Client: The target is the chi subunit of DNA polymerase III from Gammaproteobacteria: MTRVDFYILADADPGQRDHYTCRLVEKAWRRGLRIFIHCADEADAAQLDERLWTFRDRAFLPHERSPGSDDTAVVLGSGDQPPATFDLLVNRAPEPPLFFSQFERVAEVVNQDPAVRDPGRRRFAFYRDRGYSLHHHRIEEAAA

The starting minibinder is: DEDEDDEDEEDDEEFLFLYFIQALYDEYLEQRKNGDDEKAEEALEELMEFLEEYLEYREELEEQ

The two are predicted to dock like this:
């Protein structure tokens, strides 16, 4: 059954949220997971795509825009087409994608900006009402 | 079978409930301070609905 993890950031900075998202994806990728990033729209996908190349000095994180090849471990998309055989869904859309339950895990990165936090609350209620396993991670302000 | 991800307990649901309840209350206070009565009323309505869900969750825990 799908497990949902909420990562709660201490600030309201969209740049820090994007940065943390990239670090989360990199960590999962290094563990051998296949990650699908469900972006809010094409602009969000394009921005995060560029951030994944540049978020660290020597970031090397192979990734593709959807529809990526089946060989790529990190794929970004904003449509309704789910990737085949992925392990982790990173959701950036206001609503969960209809295919979220095909993943072993869903990651929700929220911060203190009401525009991010309020939709995140609604997604929490959505997952809770359906009986999914819920976890939280309180992320202290990054130590730089 | 190690519990690398095992902070999962009903405590995690309770933390998230209380976190979001606090967030709605903070939004209500902020909108009141800004003089936006319509947004403050909306936040209060959402807060009351979410509290009702929390009370249902608490009742389920006590039945276990």
């Amino acid at each position: 059954m799908t497990r949902v993890d909420f990562y709660i950031l201490a600030d309201a900075d969209p740049g820090q949220r994007d940065h943390y998202t990239c670090r989360l994806v990199e960590k999962a990728w290094r563990r051998g997971l296949r990650i699908f990033i469900h972006c809010a729209d094409e602009a969000d996908a394009a921005q995060l795509d560029e951030r994944l190349w540049t978020f660290r000095d020597r970031a090397f994180l192979p990734h593709e825009r959807s529809p990526g090849s089946d060989d790529t471990a990190v794929v970004l998309g904003s449509g309704d087409q789910p990737p085949a055989t992925f392990d982790l869904l990173v959701n950036r859309a206001p609503e969960p994608p209809l295919f979220f339950s095909q993943f072993e895990r869903v990651a929700e990165v929220v911060n203190q900006d009401p525009a991010v936090r309020d939709p995140g609350r609604r997604r929490f209620a959505f997952y809770r009402d359906r009986g999914y396993s819920l976890h939280h991670h309180r992320i202290e302000e990054a130590a730089a | 079978d190690e519990d690398e991800d095992d902070e999962d307990e009903e405590d995690d649901e309770e933390f998230l409930f209380l976190y979001f309840i606090q967030a709605l209350y903070d939004e209500y206070l902020e909108q009141r301070k800004n003089g936006d009565d319509e947004k403050a009323e909306e936040a209060l309505e959402e807060l009351m609905e979410f509290l009702e869900e929390y009370l249902e969750y608490r009742e389920e825990l006590e039945e276990q």

Consultant: All structures and binding effects here come from computation, not measurement.

Client: What happens to binding with Tyr19Phe and Phe20Arg in the binder's first helix?

Consultant: It likely drops sharply, and no reliable pose emerges. Tyr19 loses the hydroxyl that can hydrogen-bond to target Gln112. Phe20 lies against target Arg117, Gly120, Arg121 and Phe124, where another arginine would plausibly be repelled.

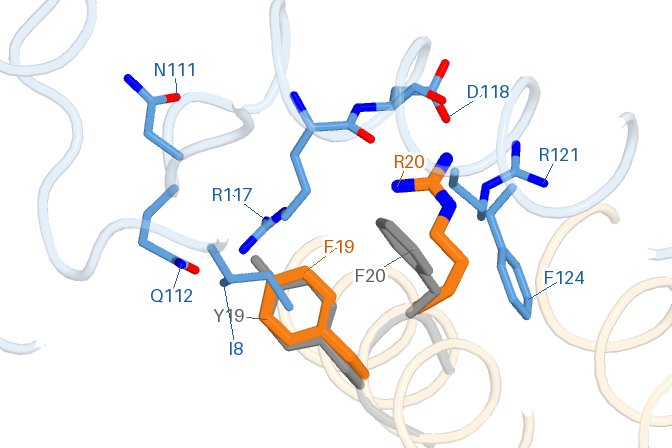
Tyr19Phe and Phe20Arg laid onto the parent's pose near target Gln112, Arg117 and Phe124, with old side chains gray, new ones orange and target residues blue. In every panel, a dashed line is a polar contact in that particular model; the description keeps to bonds found in a majority of the models.

Client: Will Glu7Leu with Phe20Asp engage the target more strongly?

Consultant: No, far less strongly, by prediction, with no dependable pose. The binder's loop residue Glu7 has no stable contact to lose, so suspicion falls on Phe20Asp. Aspartate could complement the target's arginines, but cannot cover the surface a ring does.

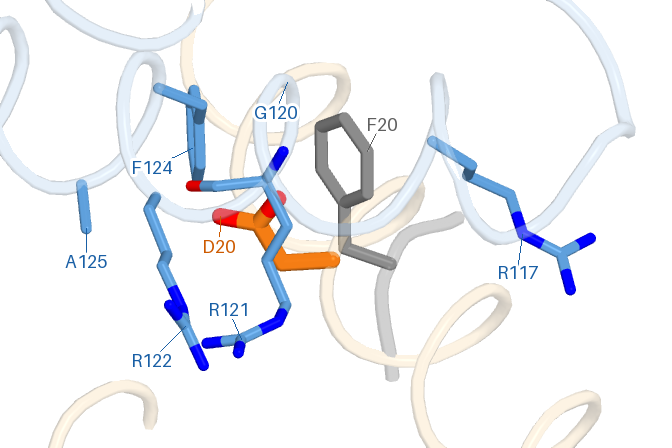
Phe20Asp laid onto the parent's pose, beside target Arg117, Arg121 and Phe124.

Client: Is Asp11Asn with Asp12Ser likely to strengthen binding?

Consultant: Yes, likely by a lot, and this becomes the parent. Binder position 11 makes no lasting contact either way. Like Asp12, Ser12 touches target His135 and hydrogen-bonds to His136, but it also packs against His136 and bonds to its backbone. Binder Phe15 now reaches target Ile8. A small hydroxyl may let the helix settle against this strand, though both mutations also remove negative charge.

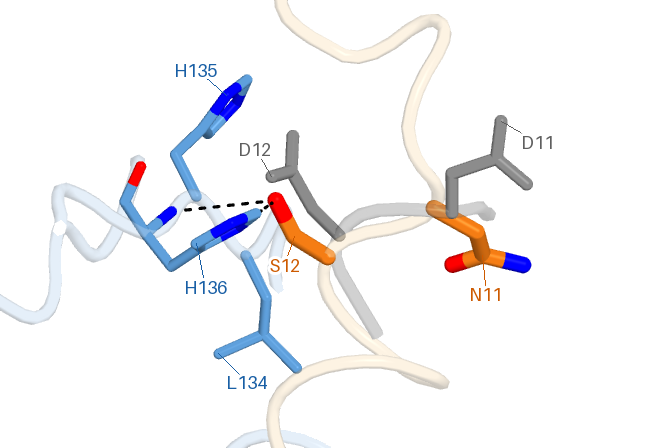
Asp12Ser and Asp11Asn, with target Leu134, His135 and His136.

Client: Relative to that parent, is Ser12Gln with Phe17Tyr tighter or looser?

Consultant: Much looser in the prediction, with no trustworthy pose. Glutamine may be too long for serine's bonds to target His136, while tyrosine adds a polar group where Phe17 meets target Phe124 and Arg128. Either could be responsible.

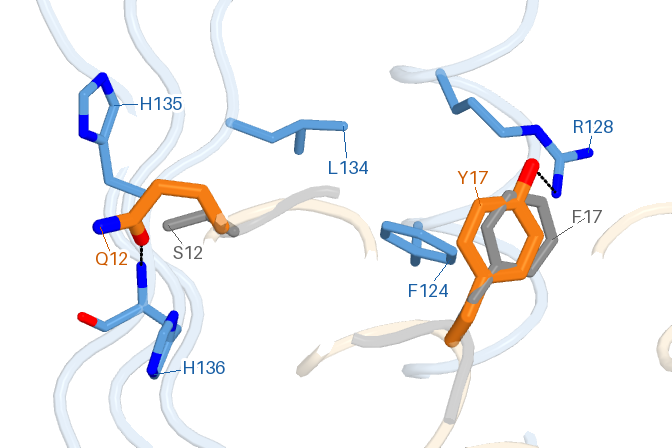
Ser12Gln and Phe17Tyr, with target Phe124, Arg128 and His136.

Client: Are Phe15His and Leu24Arg likely to hurt the interaction?

Consultant: Yes, probably badly, and the pose is unresolved. Histidine offers a smaller, more polar ring to target Ile8, His136 and Arg138. Arginine puts a positive charge where Leu24 rests on target Arg121. Their effects can't be separated.

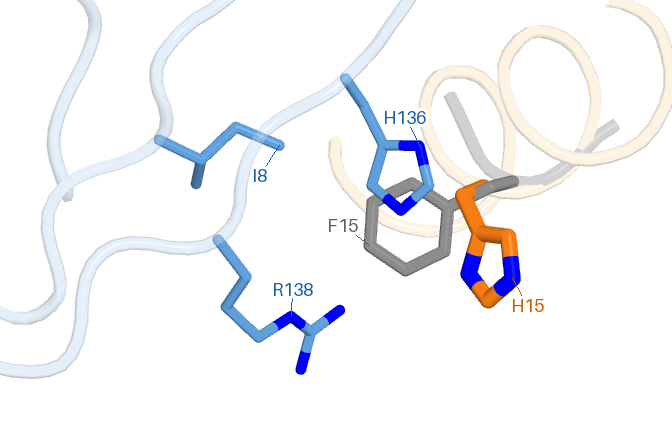
Phe15His, with target Ile8, His136 and Arg138.

Client: What do Ser12Thr and Ala23Leu do to binding?

Consultant: It likely goes down. Thr12 keeps the bonds to target His136 and adds Leu134, while Leu23 reaches target Gln112 as well as Arg117. But binder Phe15 loses target Ile8, Leu16 loses its contact with His136, and Tyr19 its bond to Gln112. The added bulk may prop the helix away.

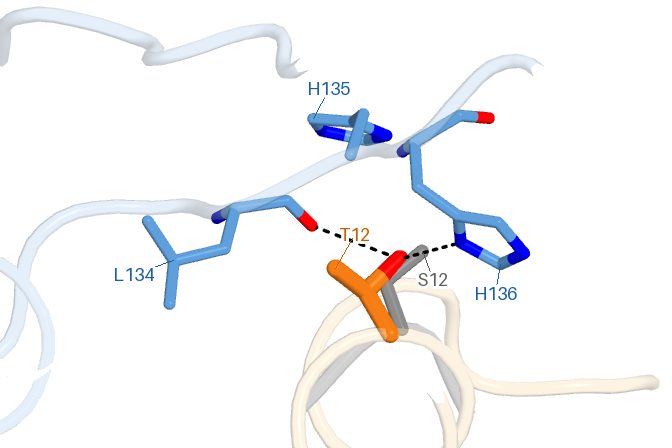
Ser12Thr, with target Leu134, His135 and His136.

Client: Will Asp8Asn give the binder a stronger hold?

Consultant: No, the predicted hold is about the same. This binder loop position goes from no consistent contact to touching target His136 and hydrogen-bonding to its backbone. Ordering a flexible loop may cost what the bond gains.

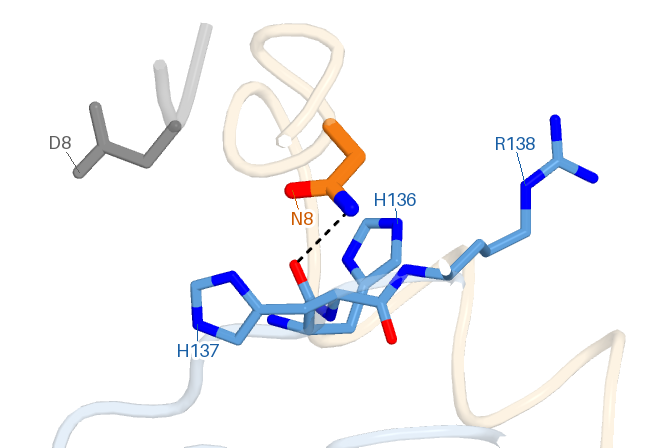
Asp8Asn, with the parent laid onto the new pose, near target His136, His137 and Arg138.

Client: Should Glu13Val with Leu24Phe strengthen binding?

Consultant: No, it probably weakens it. Val13 touches target Leu134 but gives up glutamate's salt bridge to target Arg128. Phe24 keeps target Arg121 and adds Asp118. The lost charge pair is a plausible cause, though it isn't isolated.

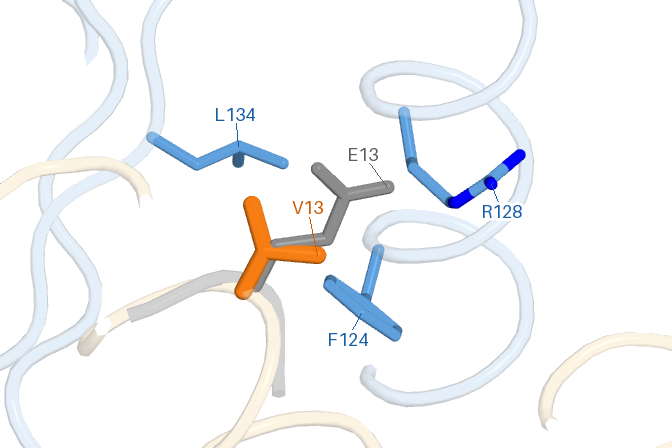
Glu13Val, with target Phe124, Arg128 and Leu134.

Client: Is the Phe17Trp and Phe20Glu variant a tighter or a looser binder?

Consultant: Far looser, as modelled, without a credible pose. Both original rings pack against target Phe124. Tryptophan may crowd that spot, and glutamate again swaps the binder's Phe20 for a charge, suggesting that this patch needs nonpolar cover.

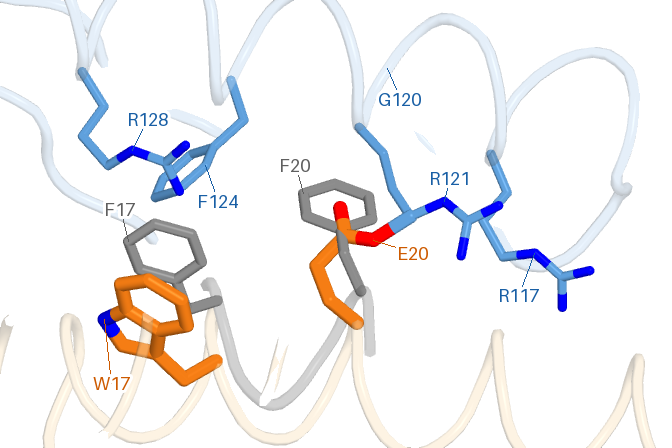
Phe20Glu and Phe17Trp, with target Arg117, Arg121, Phe124 and Arg128.

Client: Would Phe15Tyr with Phe50Leu harm the interaction?

Consultant: No, it probably stays the same. Tyr15 preserves the packing against target Ile8, His136 and Arg138. In the binder's second helix, Leu50 only grazes target Arg121 and loses Phe124, so that ring looks dispensable, unless tyrosine compensates.

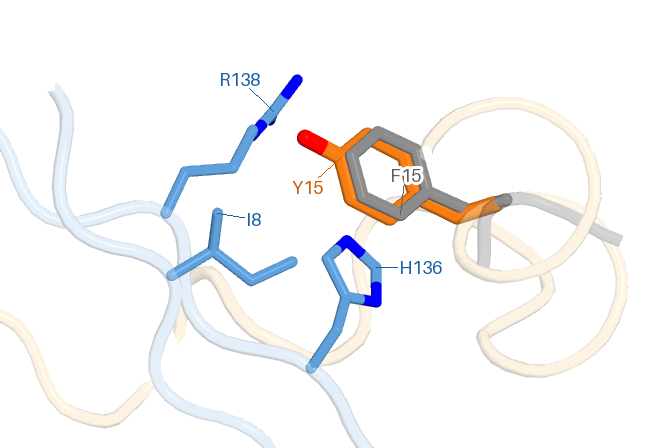
Phe15Tyr, with target Ile8, His136 and Arg138.

Client: How does binding respond to Leu24Lys and Glu60Pro?

Consultant: It likely stays put, although the pose moves. Lys24 trades packing on target Arg121 for a salt bridge to Asp118, close to the like-charged Arg117. Binder position 60 has no regular contact either way. Binder Glu27 and Glu53 gain salt bridges to target Arg117 and Arg121, while Glu46 loses its bridge to Arg121 and Phe50 leaves Phe124. These may cancel out. Since position 24 tolerates a positive charge here, Phe15His looks more suspect in the earlier pair.

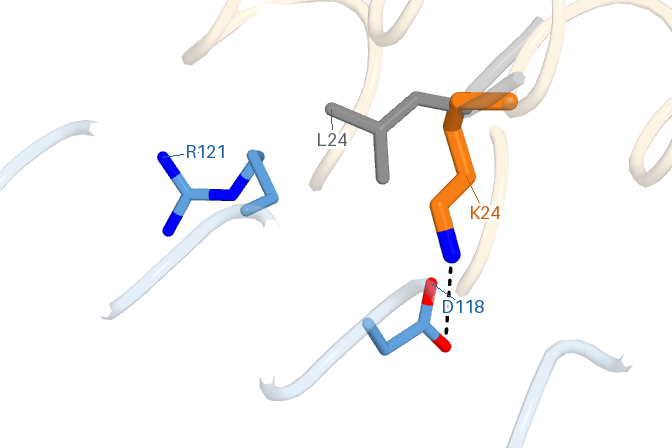
Leu24Lys, with target Asp118 and Arg121.

Client: Will Glu10Leu make the binder grip more firmly?

Consultant: No, the expected grip is similar. Glu10, in the binder's loop, has no persistent partner, and leucine merely brushes target His136, probably burying too little to matter.

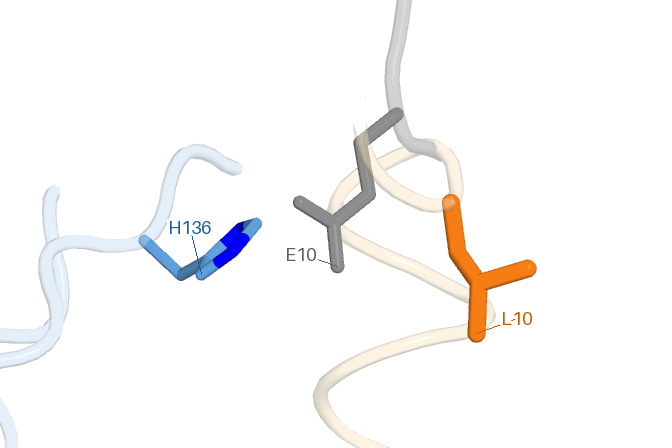
Glu10Leu, with target His136.

Client: Is Glu53Met likely to improve binding?

Consultant: Yes, likely, and it is carried forward. Glu53, in the binder's second helix, sits near the negative target Asp129. Methionine removes that apparent repulsion and packs against target Ala125.

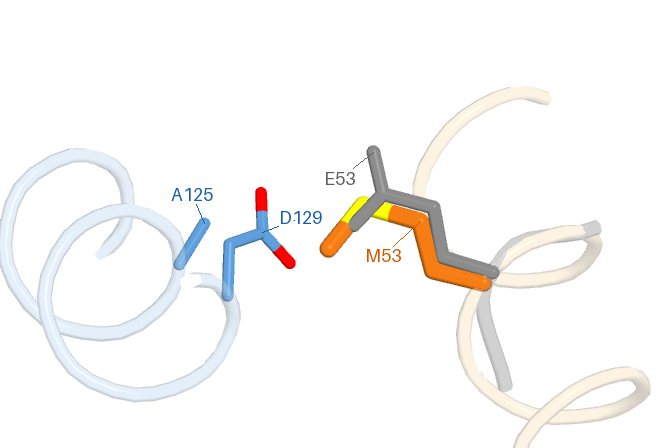
Glu53Met, with target Ala125 and Asp129.

Client: Compared with the new parent, is Ala23Gly with Tyr57Phe tighter or looser?

Consultant: Tighter, by prediction, so both mutations stay. Ala23's packing on target Arg117 gives way to a hydrogen bond from the glycine backbone. Binder Tyr19 trades its bond to target Gln112 for one to the Asn111 backbone and reaches Val110. Either ring at binder position 57 just skims target Arg128. Glycine may permit a closer approach, but it isn't tested alone. Binder Glu46 loses its bridge to target Arg122 and Met53 largely leaves Ala125, hinting that methionine's main benefit is removing a charge.

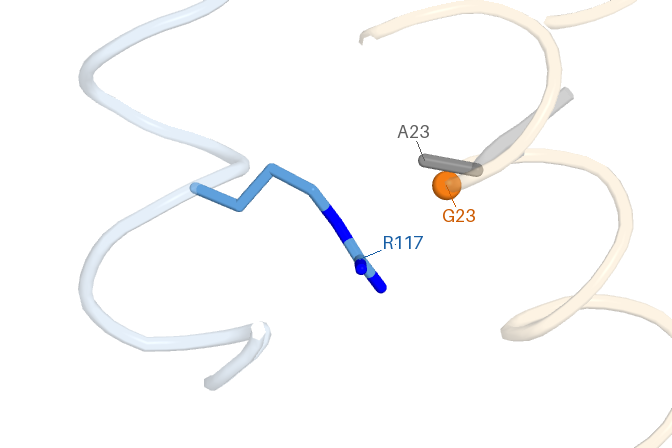
Ala23Gly, with target Arg117.

Client: Are Glu4Trp and Met53Trp likely to be harmful?

Consultant: Yes, they likely hurt binding. Trp4, at a previously unengaged binder loop position, reaches a separate target patch including Leu24, Leu33 and Leu88. Trp53 goes beyond methionine's light touch, packing against target Phe124, Ala125, Arg128 and Asp129 and hydrogen-bonding to the last. Binder Phe50 loses target Ala125, but the mostly added contacts don't explain the decline.

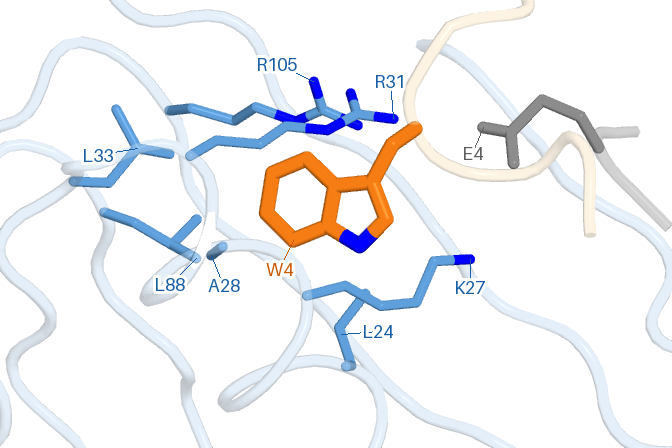
Glu4Trp, with the parent laid onto the new pose, near target Leu24, Leu33 and Leu88.

Client: What happens to binding with Glu2Thr and Asp5Tyr?

Consultant: It likely holds level. Binder position 2 stays unengaged, and Tyr5 loses aspartate's contact with target His137, suggesting that this end of the loop contributes little.

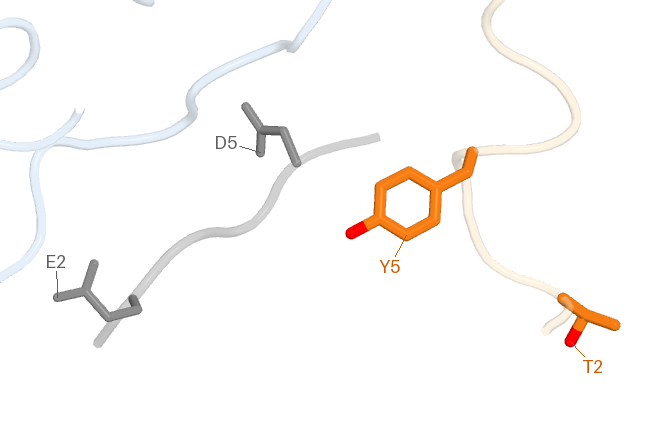
Asp5Tyr and Glu2Thr, with the parent laid onto the new pose and no target residue close enough to draw.

Client: Will Glu13Lys with Leu16Ile engage the target more strongly?

Consultant: No, predicted binding is much weaker. Lys13 loses the salt bridge to target Arg128, which may now repel it, and only grazes His136. Ile16 keeps leucine's contacts with target Phe6, Phe124 and His136 and adds Ile8. Binder Ser12 loses target His135 and its original bonds to His136, bonding through its own backbone instead. Charge reversal or isoleucine's branching could have unsettled the helix.

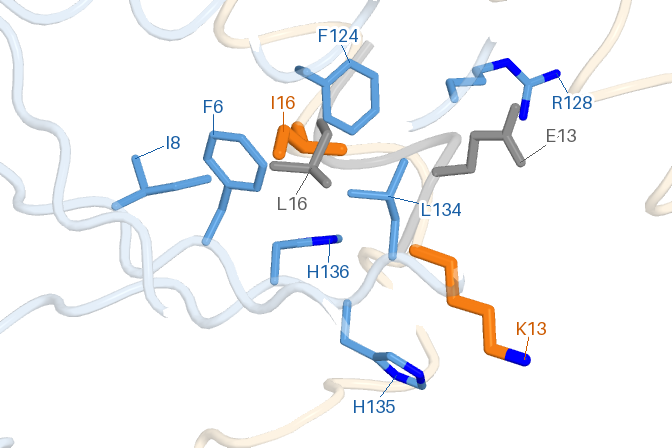
Leu16Ile and Glu13Lys, with target Phe6, Phe124, Arg128 and His136.

Client: Which design comes out best, and what does this target want?

Consultant: The best carries Asp11Asn, Asp12Ser, Ala23Gly, Glu53Met and Tyr57Phe, and is predicted to bind far better than the start: DEDEDDEDEENSEEFLFLYFIQGLYDEYLEQRKNGDDEKAEEALEELMEFLEMYLEFREELEEQ

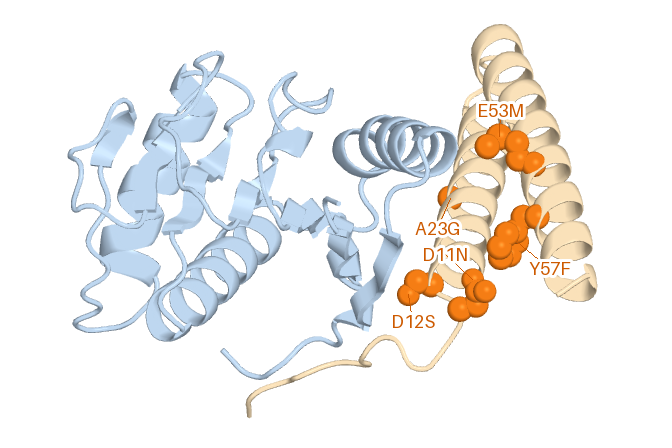
The final complex, with the target pale blue, the binder pale orange and side chains that differ from the start as orange spheres.

The predictions favor a nonpolar face on the binder's first helix: Leu16, Phe17 and Phe20 around target Phe124, phenylalanine or tyrosine at 15 against target Ile8, and Tyr19 near target Val110 and Asn111. Around that face, they favor a small serine at 12 for target His136, glutamate at 13 for target Arg128, glycine at 23 beside target Arg117, and uncharged methionine at 53 near target Asp129.

Most of this rests on paired mutations, but the predictions argue against charge at binder position 20, losing the acid at 13, and extra bulk at 12, 17, 23 or 53. Added contacts from the binder's opening loop bring no predicted gain.